# Side-chain replacements in a minibinder against an AsnC-family regulator

The starting design was an 84-residue helical minibinder directed at an AsnC-family transcriptional regulator from Staphylothermus. All structures and binding effects described here came from computation rather than experiment.

Target sequence (possibly a single domain): MKEIIAFLRVEAGKENEILEKLSSLNEVKEACIVFGEYDIIAHFKIDIEEDLLPQATIIKAHRIISEKLHGIEGITDIVFLPVGESFIKRRGPVQVEIPVPINNPTD

Starting binder: MSELMRRALLSRYRRMSDERLERTLRRAIRKMGGEIFERFVRELERIVPGVPSDEESIIEVIKESRRAGEDAALELLVAFSDRR

Predicted complex (target, then binder):
Amino acid sequence: MKEIIAFLRVEAGKENEILEKLSSLNEVKEACIVFGEYDIIAHFKIDIEEDLLPQATIIKAHRIISEKLHGIEGITDIVFLPVGESFIKRRGPVQVEIPVPINNPTD
Amino acid sequence: MSELMRRALLSRYRRMSDERLERTLRRAIRKMGGEIFERFVRELERIVPGVPSDEESIIEVIKESRRAGEDAALELLVAFSDRR
């Protein structure tokens, strides 16, 4: 089980609609509309098989979440912050987790 | 909002550049609207007495607090985001 925090920016006016769609997902433990850079913060619990490399497990979790969110219209940006880890910045930084690549072509 | 989500949101604000934080605060204030912003300013005055109530002064006070390593203003912003 991996826990992931996602920050979502959404089209103006769709905050409640998207929140309801998020809350209907089995993987979403909690979601809230927030003020700031993003409009929604969501807490995911993803039941996935752990890899020998912990970073690979996290990348798989991000990919699963992204695929589930692609079915929700109106999400304009997503950033992930893994629970208990320093998500990397980008510093604004380069959001190294925005795409969920492992540099290896195998997932 | 769980403590985990509060900490995640606060961590974002702490790590932003000053320029990005300023843009973020403008967005937040505009999205609050007048009533919520007025309440936010009242609570901020309890933390930083004498702050002027205009948007620009509020943004600068929050930026200055963060530069000083003081999180109370950002924690207040996070608490105001806890609106479910």
């Amino acid at each position: 089980m991996k826990e992931i925090i996602a920050f979502l920016r959404v089209e103006a006016g769709k905050e409640n609609e998207i929140l309801e769609k998020l809350s209907s997902l089995n993987e979403v433990k909690e979601a809230c509309i927030v003020f700031g850079e993003y409009d929604i913060i969501a807490h995911f619990k993803i039941d996935i098989e752990e890899d020998l490399l912990p970073q690979a497990t996290i990348i798989k979790a991000h990919r699963i979440i992204s695929e589930k969110l692609h079915g929700i219209e109106g999400i304009t940006d997503i950033v992930f912050l893994p629970v208990g880890e320093s998500f990397i910045k980008r510093r604004g930084p380069v959001q190294v987790e925005i795409p969920v690549p492992i540099n290896n072509p195998t997932d | 909002m769980s403590e985990l989500m509060r900490r995640a949101l606060l961590s974002r604000y702490r790590r932003m550049s000053d320029e990005r934080l300023e843009r973020t605060l403008r967005r937040a204030i505009r999205k609050m609207g007048g009533e919520i912003f007025e309440r936010f300013v009242r609570e901020l005055e309890r933390i930083v007495p004498g702050v002027p109530s205009d948007e620009e002064s509020i943004i600068e006070v929050i930026k200055e607090s963060r530069r000083a390593g003081e999180d109370a203003a950002l924690e207040l912003l996070v608490a105001f985001s806890d609106r479910r």

The binder's first helix lay across the target's strands, with L4, M5 and L9 against a largely hydrophobic surface. Binder A28, K31, M32, I36 and R83 gathered around F35 in a target loop. Nearby, binder R12 and R20 formed salt bridges with target E37, as did binder R27 and K31 with target D39.

Each step changed the baseline, meaning the best design so far. Replacement positions always refer to the binder.

## Step 1: L to M at position 9

L9, in helix 1, rested against target F7 and V34. Replacing it with M was predicted to boost binding, and this became the baseline. M9 kept both partners, while binder S81 gained a backbone hydrogen bond to target F35 and binder S2 lost its bonds to target E30. Unbranched, flexible methionine may have fitted this space more easily.

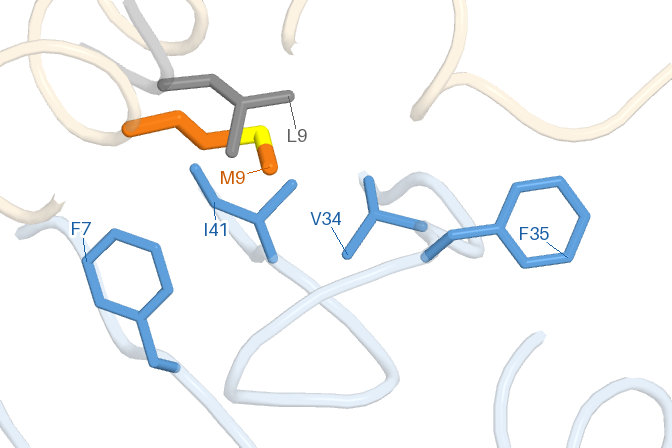
L to M at position 9 near target F7, V34, F35 and I41, with the old side chain gray, the new one orange and the target blue. Throughout, dashed lines are the polar contacts of just the one model drawn; some don't hold up in repeat predictions, and the text doesn't count them.

## Step 2: A to T at position 28

A28, in helix 2, touched target F35. The T variant ranked higher and was carried forward. T28 reached both F35 and G36 of the target, so a little extra bulk probably filled space beside the loop, although binder K31 lost its salt bridge to target E15.

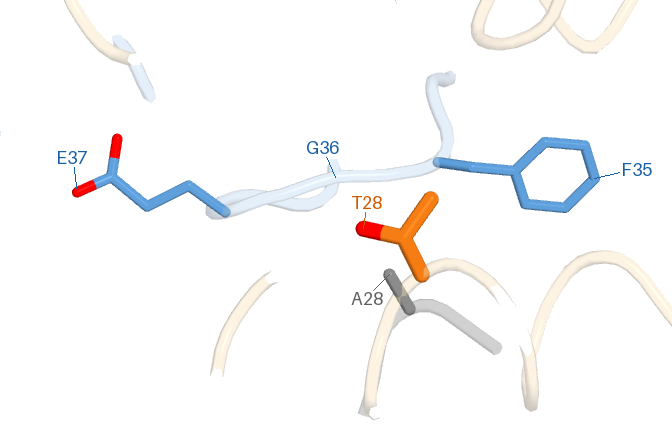
A to T at position 28, beside target F35, G36 and E37.

## Step 3: R to K at position 27

R27 formed a salt bridge with target D39 and hydrogen-bonded to the G36 backbone, close to the target's positive R9. With K, predicted binding was essentially unchanged, and the baseline stayed. K27 lost the bridge but bonded to the target's E37 backbone, perhaps an even trade.

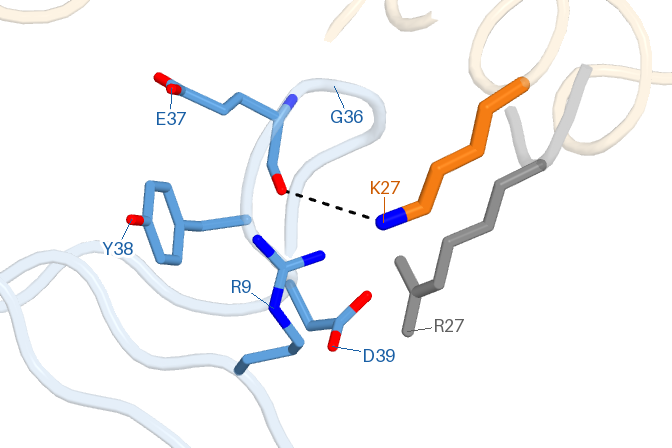
R to K at position 27, with target R9, G36, E37 and D39.

## Step 4: R to Q at position 15

R15, in helix 1, had no lasting contact with the target. The Q variant ranked level with the baseline and was not kept. Q15 only grazed target Q95 and E97, suggesting a peripheral position.

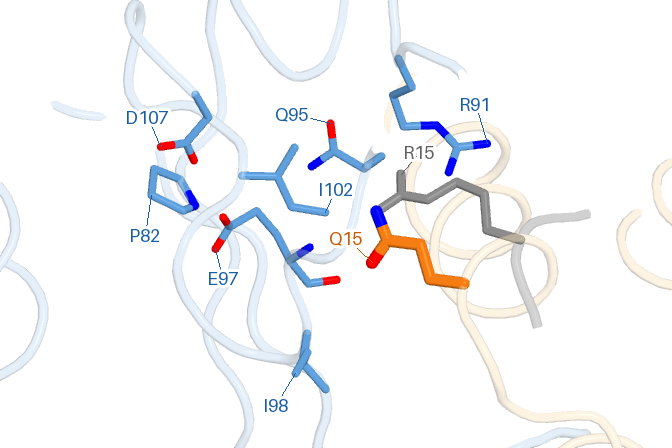
R to Q at position 15, with target R91, Q95 and E97.

## Step 5: K to R at position 31

K31 lay against target F35 and paired with D39. The predicted effect of R was neutral, so K remained. Arginine made the same contacts, and either long, positive side chain apparently served.

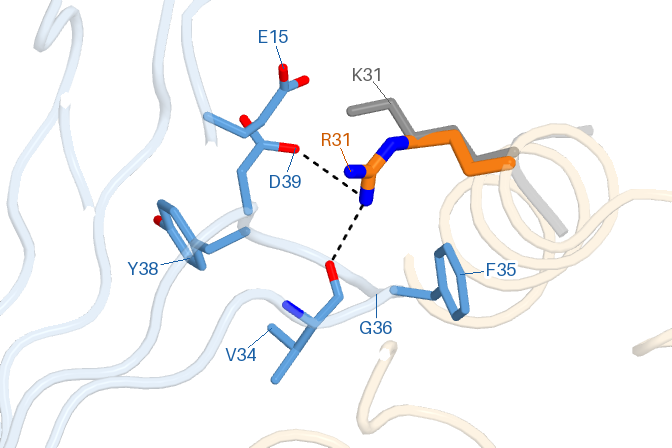
K to R at position 31, near target E15, F35 and D39.

## Step 6: L to T at position 4, R to N at position 12, T to H at position 24

In the baseline, L4 touched target I5 and H43, R12 touched F7 and paired with E37, and T24 lay against G36 and E37. Together, the replacements were predicted to diminish binding greatly and were discarded.

T4 hardly reached target H43. N12 touched target F7 and L81 but lacked the salt bridge, while H24 added a bond to the target's E37 backbone. Lost packing and lost charge pairing may both have mattered.

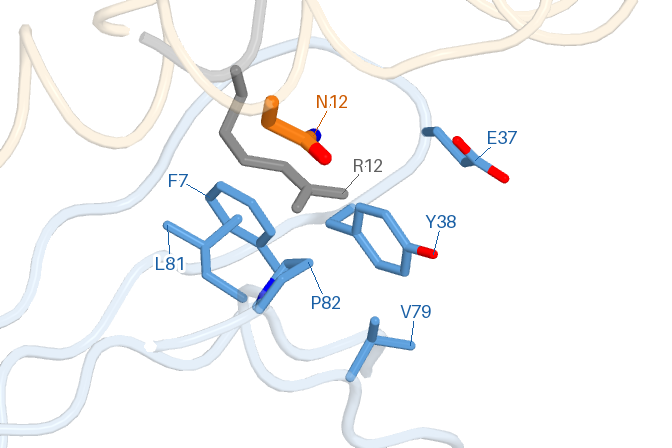
R to N at position 12, with target F7, E37 and L81.

## Step 7: L to I at position 4, M to F at position 9, R to A at position 12

L4 contacted target I5 and H43, M9 contacted F7 and V34, and R12 spanned F7 and E37. The combination was a much poorer predicted binder and was dropped. I4 lost target I5, F9 kept methionine's partners, and A12 lost the salt bridge and most contact with F7. This step alone could not apportion the damage.

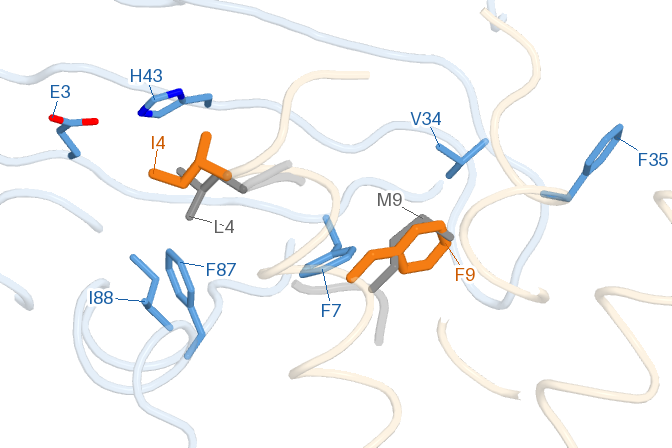
L to I at position 4 and M to F at position 9, with target F7, V34 and H43.

## Step 8: M to F at position 9

Here only M9, lying against target F7 and V34, was replaced. Predicted binding was reduced, so M stayed. F9 touched the same pair, but binder M5 lost target A42. A rigid ring may have disturbed neighboring packing that methionine accommodated.

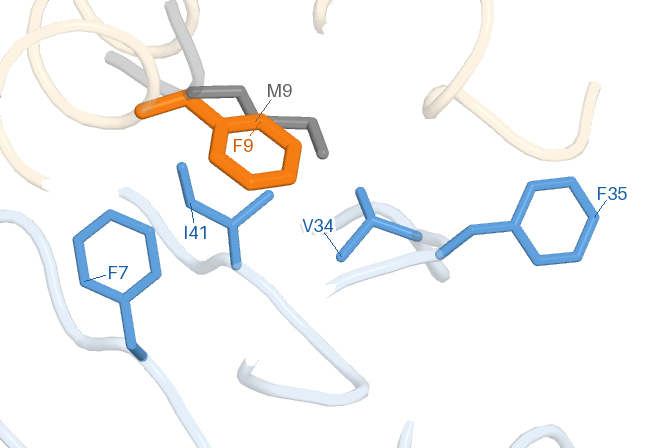
M to F at position 9, among target F7, V34, F35 and I41.

## Step 9: A to T at position 8

A8, in helix 1, sat against target I5 and F7. The T variant ranked about the same and was not adopted. It had the same partners, suggesting room for a slightly larger side chain but little reward.

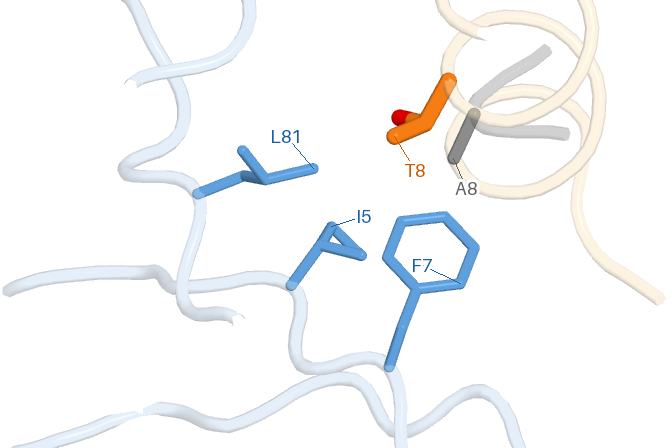
A to T at position 8, facing target I5, F7 and L81.

## Step 10: R to G at position 12

R12 lay along target F7 and offered its charge to E37. The predicted effect of G was negative, and R was retained. G12 made no persistent target contact. Losing both interactions probably contributed, and glycine also tends to destabilize helices.

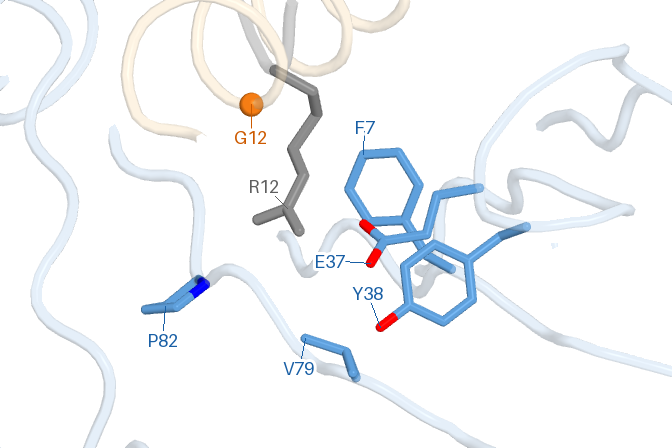
R to G at position 12, with target F7, E37 and Y38.

## Step 11: R to Y at position 15

R15 still lacked a regular partner on the target. With Y, predicted binding was about the same, leaving the baseline in place. Y15 touched target R90 and hydrogen-bonded to the backbones of R90 and R91, but these added contacts brought no evident benefit.

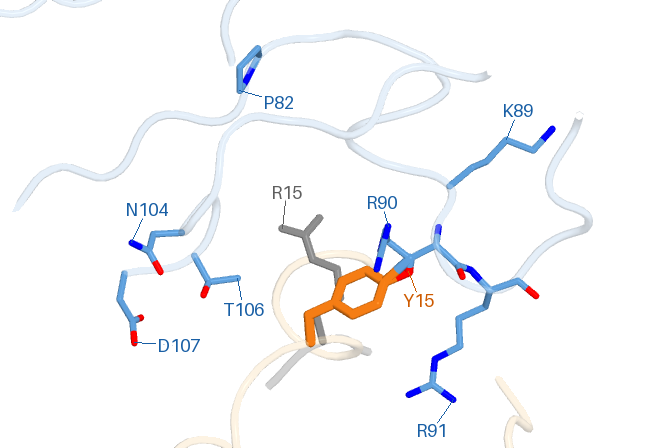
R to Y at position 15, near target K89, R90 and R91.

## Step 12: M to Q at position 5

M5, in helix 1, nestled among target E30, I41, A42 and H43. The Q variant ranked far lower and was rejected. Q5 retained only I41. Glutamine is similar in length to methionine, but its polar amide was probably ill-suited to this partly hydrophobic site.

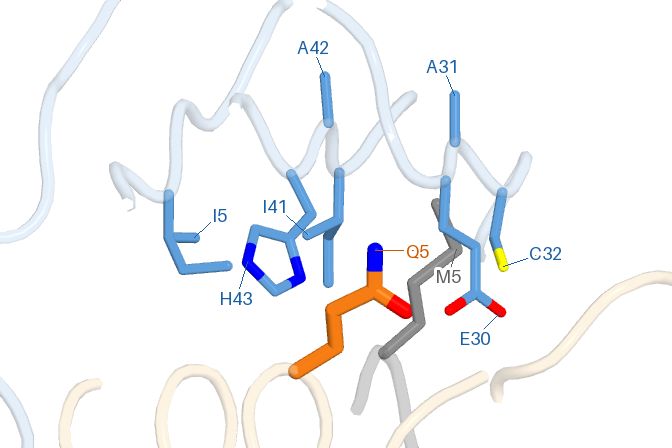
M to Q at position 5, with target E30, I41, A42 and H43.

## Step 13: R to L at position 12

R12 combined contact with target F7 and a salt bridge to E37. Leucine was predicted to diminish binding sharply and was not kept. L12 touched target F7 and Y38, yet hydrophobic contact apparently could not substitute for the charge pair. The contacts did not explain why the loss was large here and more moderate with glycine.

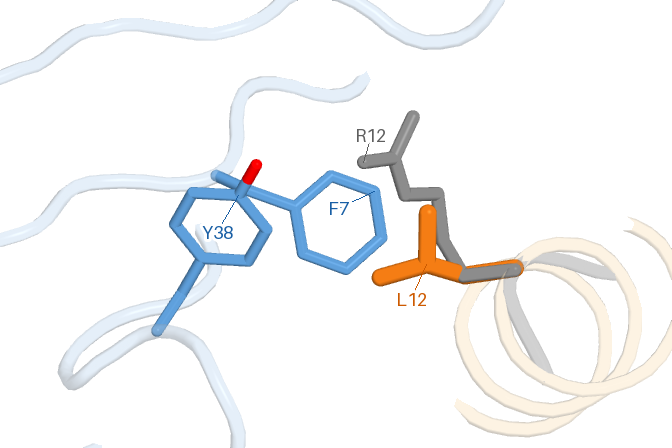
R to L at position 12 near target F7 and Y38, with the old binder laid onto the new pose.

## Step 14: M to R at position 9, R to K at position 15, D to G at position 82

M9 touched target F7 and V34, R15 had no stable partner, and loop residue D82 brushed target I33. The predicted effect was strongly negative, so the baseline held.

The arginine at position 9 left target F7, touching V34 and I41 and bonding to the F35 backbone. K15 stayed free, and G82 only skimmed target I33 and V34. Placing a charge among hydrophobic residues was a plausible cause, though it was not tested alone.

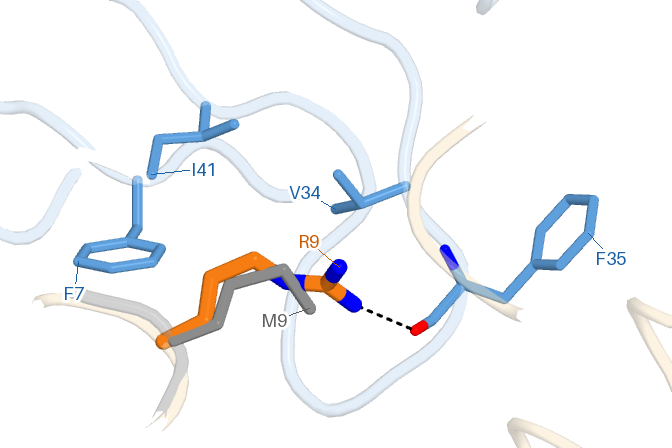
M to R at position 9, with target F7, V34, F35 and I41.

## Step 15: S to N at position 81

S81, in helix 5, hydrogen-bonded to the target's F35 backbone, including through its own backbone. The N variant was a poorer predicted binder and was set aside. N81 touched target V34 and F35 but lost the backbone-to-backbone bond, and binder R83 lost its hold on target I33 and F35. The larger residue probably displaced the binder's tail.

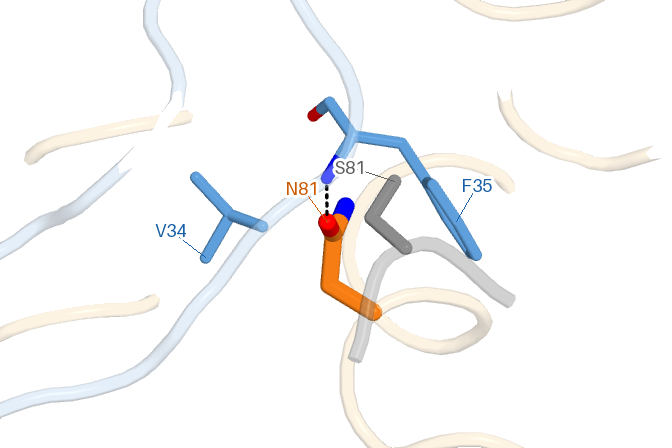
S to N at position 81, beside target V34 and F35.

## Step 16: T to P at position 24

T24, in helix 2, rested on target G36 and E37. With P, predicted binding was greatly reduced, so T stayed. P24 kept only E37, while binder T28 lost target G36 and binder I36 lost target F35. Proline cannot donate a backbone hydrogen bond and likely distorted the helix.

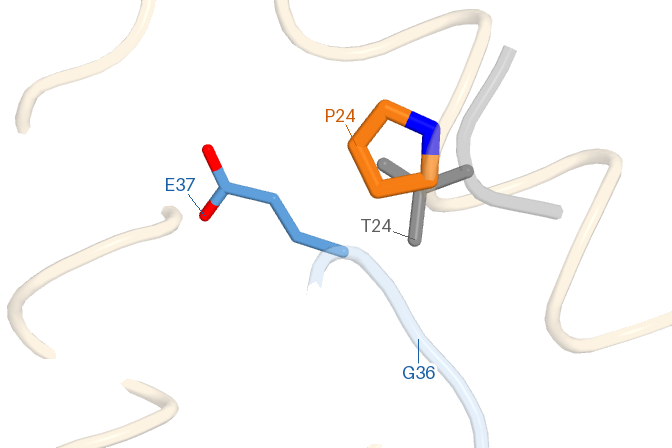
T to P at position 24, against target G36 and E37.

## Step 17: M to L at position 5, T to V at position 24, E to R at position 45

M5 contacted target E30, I41, A42 and H43, and T24 contacted G36 and E37. E45, in helix 3, had no consistent target contact. The combination was a better predicted binder and became the baseline.

L5 touched target I5, E30 and I41, V24 kept threonine's partners, and R45 stayed off the interface. Hydrophobic fit or helix stability may have improved, but no single replacement could be credited.

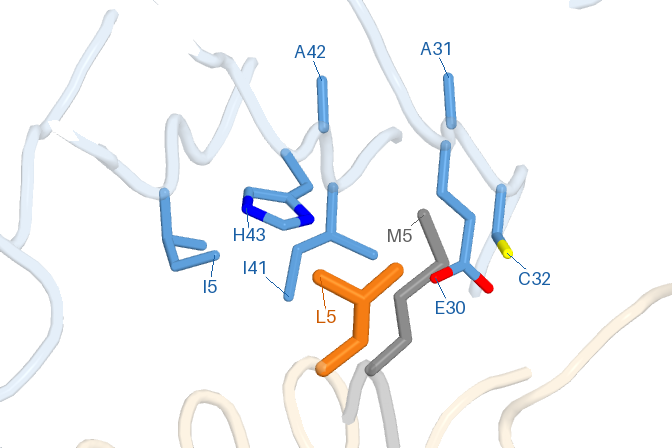
M to L at position 5, with target I5, E30, I41 and H43.

## Step 18: A to G at position 8

A8 now touched target I5, F7 and F87. The predicted effect of G was negligible, and A remained. G8 made only faint contacts, while binder L5 gained target H43. As with threonine, the result suggested that this side chain contributed little.

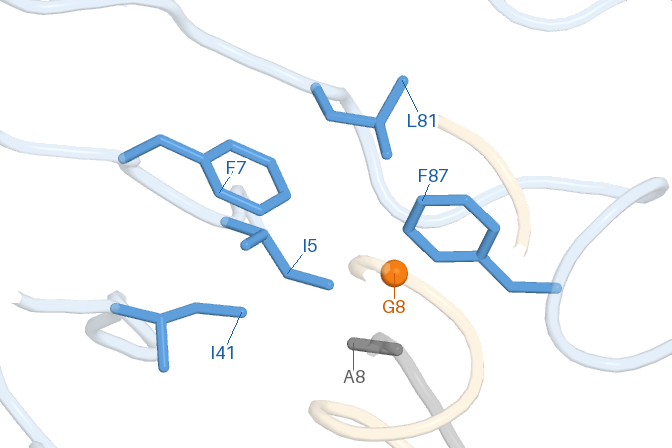
A to G at position 8, with target I5, F7, L81 and F87.

## Step 19: S to E at position 2, R to L at position 12, R to Q at position 14

S2, in the opening loop, hydrogen-bonded to target E30. R12 engaged target F7 and E37, while R14 had no enduring contact. This variant ranked far lower and was discarded.

E2 gained a hydrogen bond to target H43 but placed a negative charge beside E30, and Q14 remained free. L12 again lacked the salt bridge. Given step 13, that replacement may have been enough to explain the result.

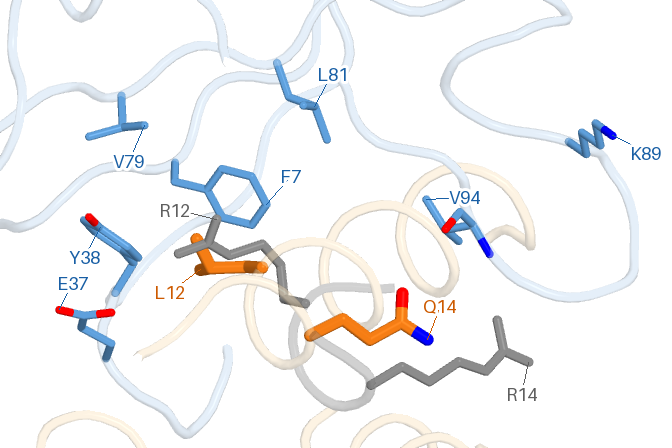
R to L at position 12 and R to Q at position 14, with target F7, E37 and Y38.

## The resulting design

The best design came from step 17 and carried L5, M9, V24, T28 and R45. It ranked far higher than the start, and its interface was predicted with confidence.

Final binder: MSELLRRAMLSRYRRMSDERLERVLRRTIRKMGGEIFERFVRELRRIVPGVPSDEESIIEVIKESRRAGEDAALELLVAFSDRR

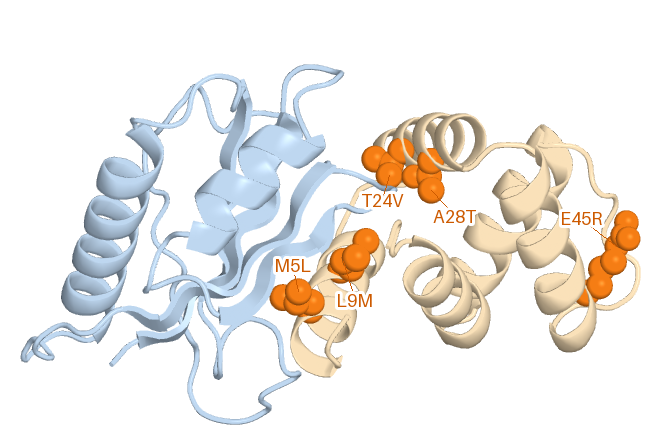
The whole final complex, with the target pale blue, the binder pale orange and the changed side chains as orange spheres.

## What the predictions favored

On the target's strands, the predictions favored hydrophobic side chains from helix 1. Leucine at position 4 and leucine or methionine at position 5 covered the surface around target I5 and I41, while methionine did best at position 9, beside target V34. Glutamine at position 5 and phenylalanine at position 9 were residues to avoid.

At the target's acidic edge, they favored arginine at position 12, which both touched F7 and paired with E37. Every variant lacking it ranked lower. Positions 27 and 31, near target D39, accepted either arginine or lysine.

Around target F35 and G36, they favored compact residues: threonine at position 28, valine or threonine rather than proline at position 24, and serine rather than asparagine at position 81. Positions 8 and 15 tolerated the single replacements tried, and extra contacts at position 15 did not improve predicted binding.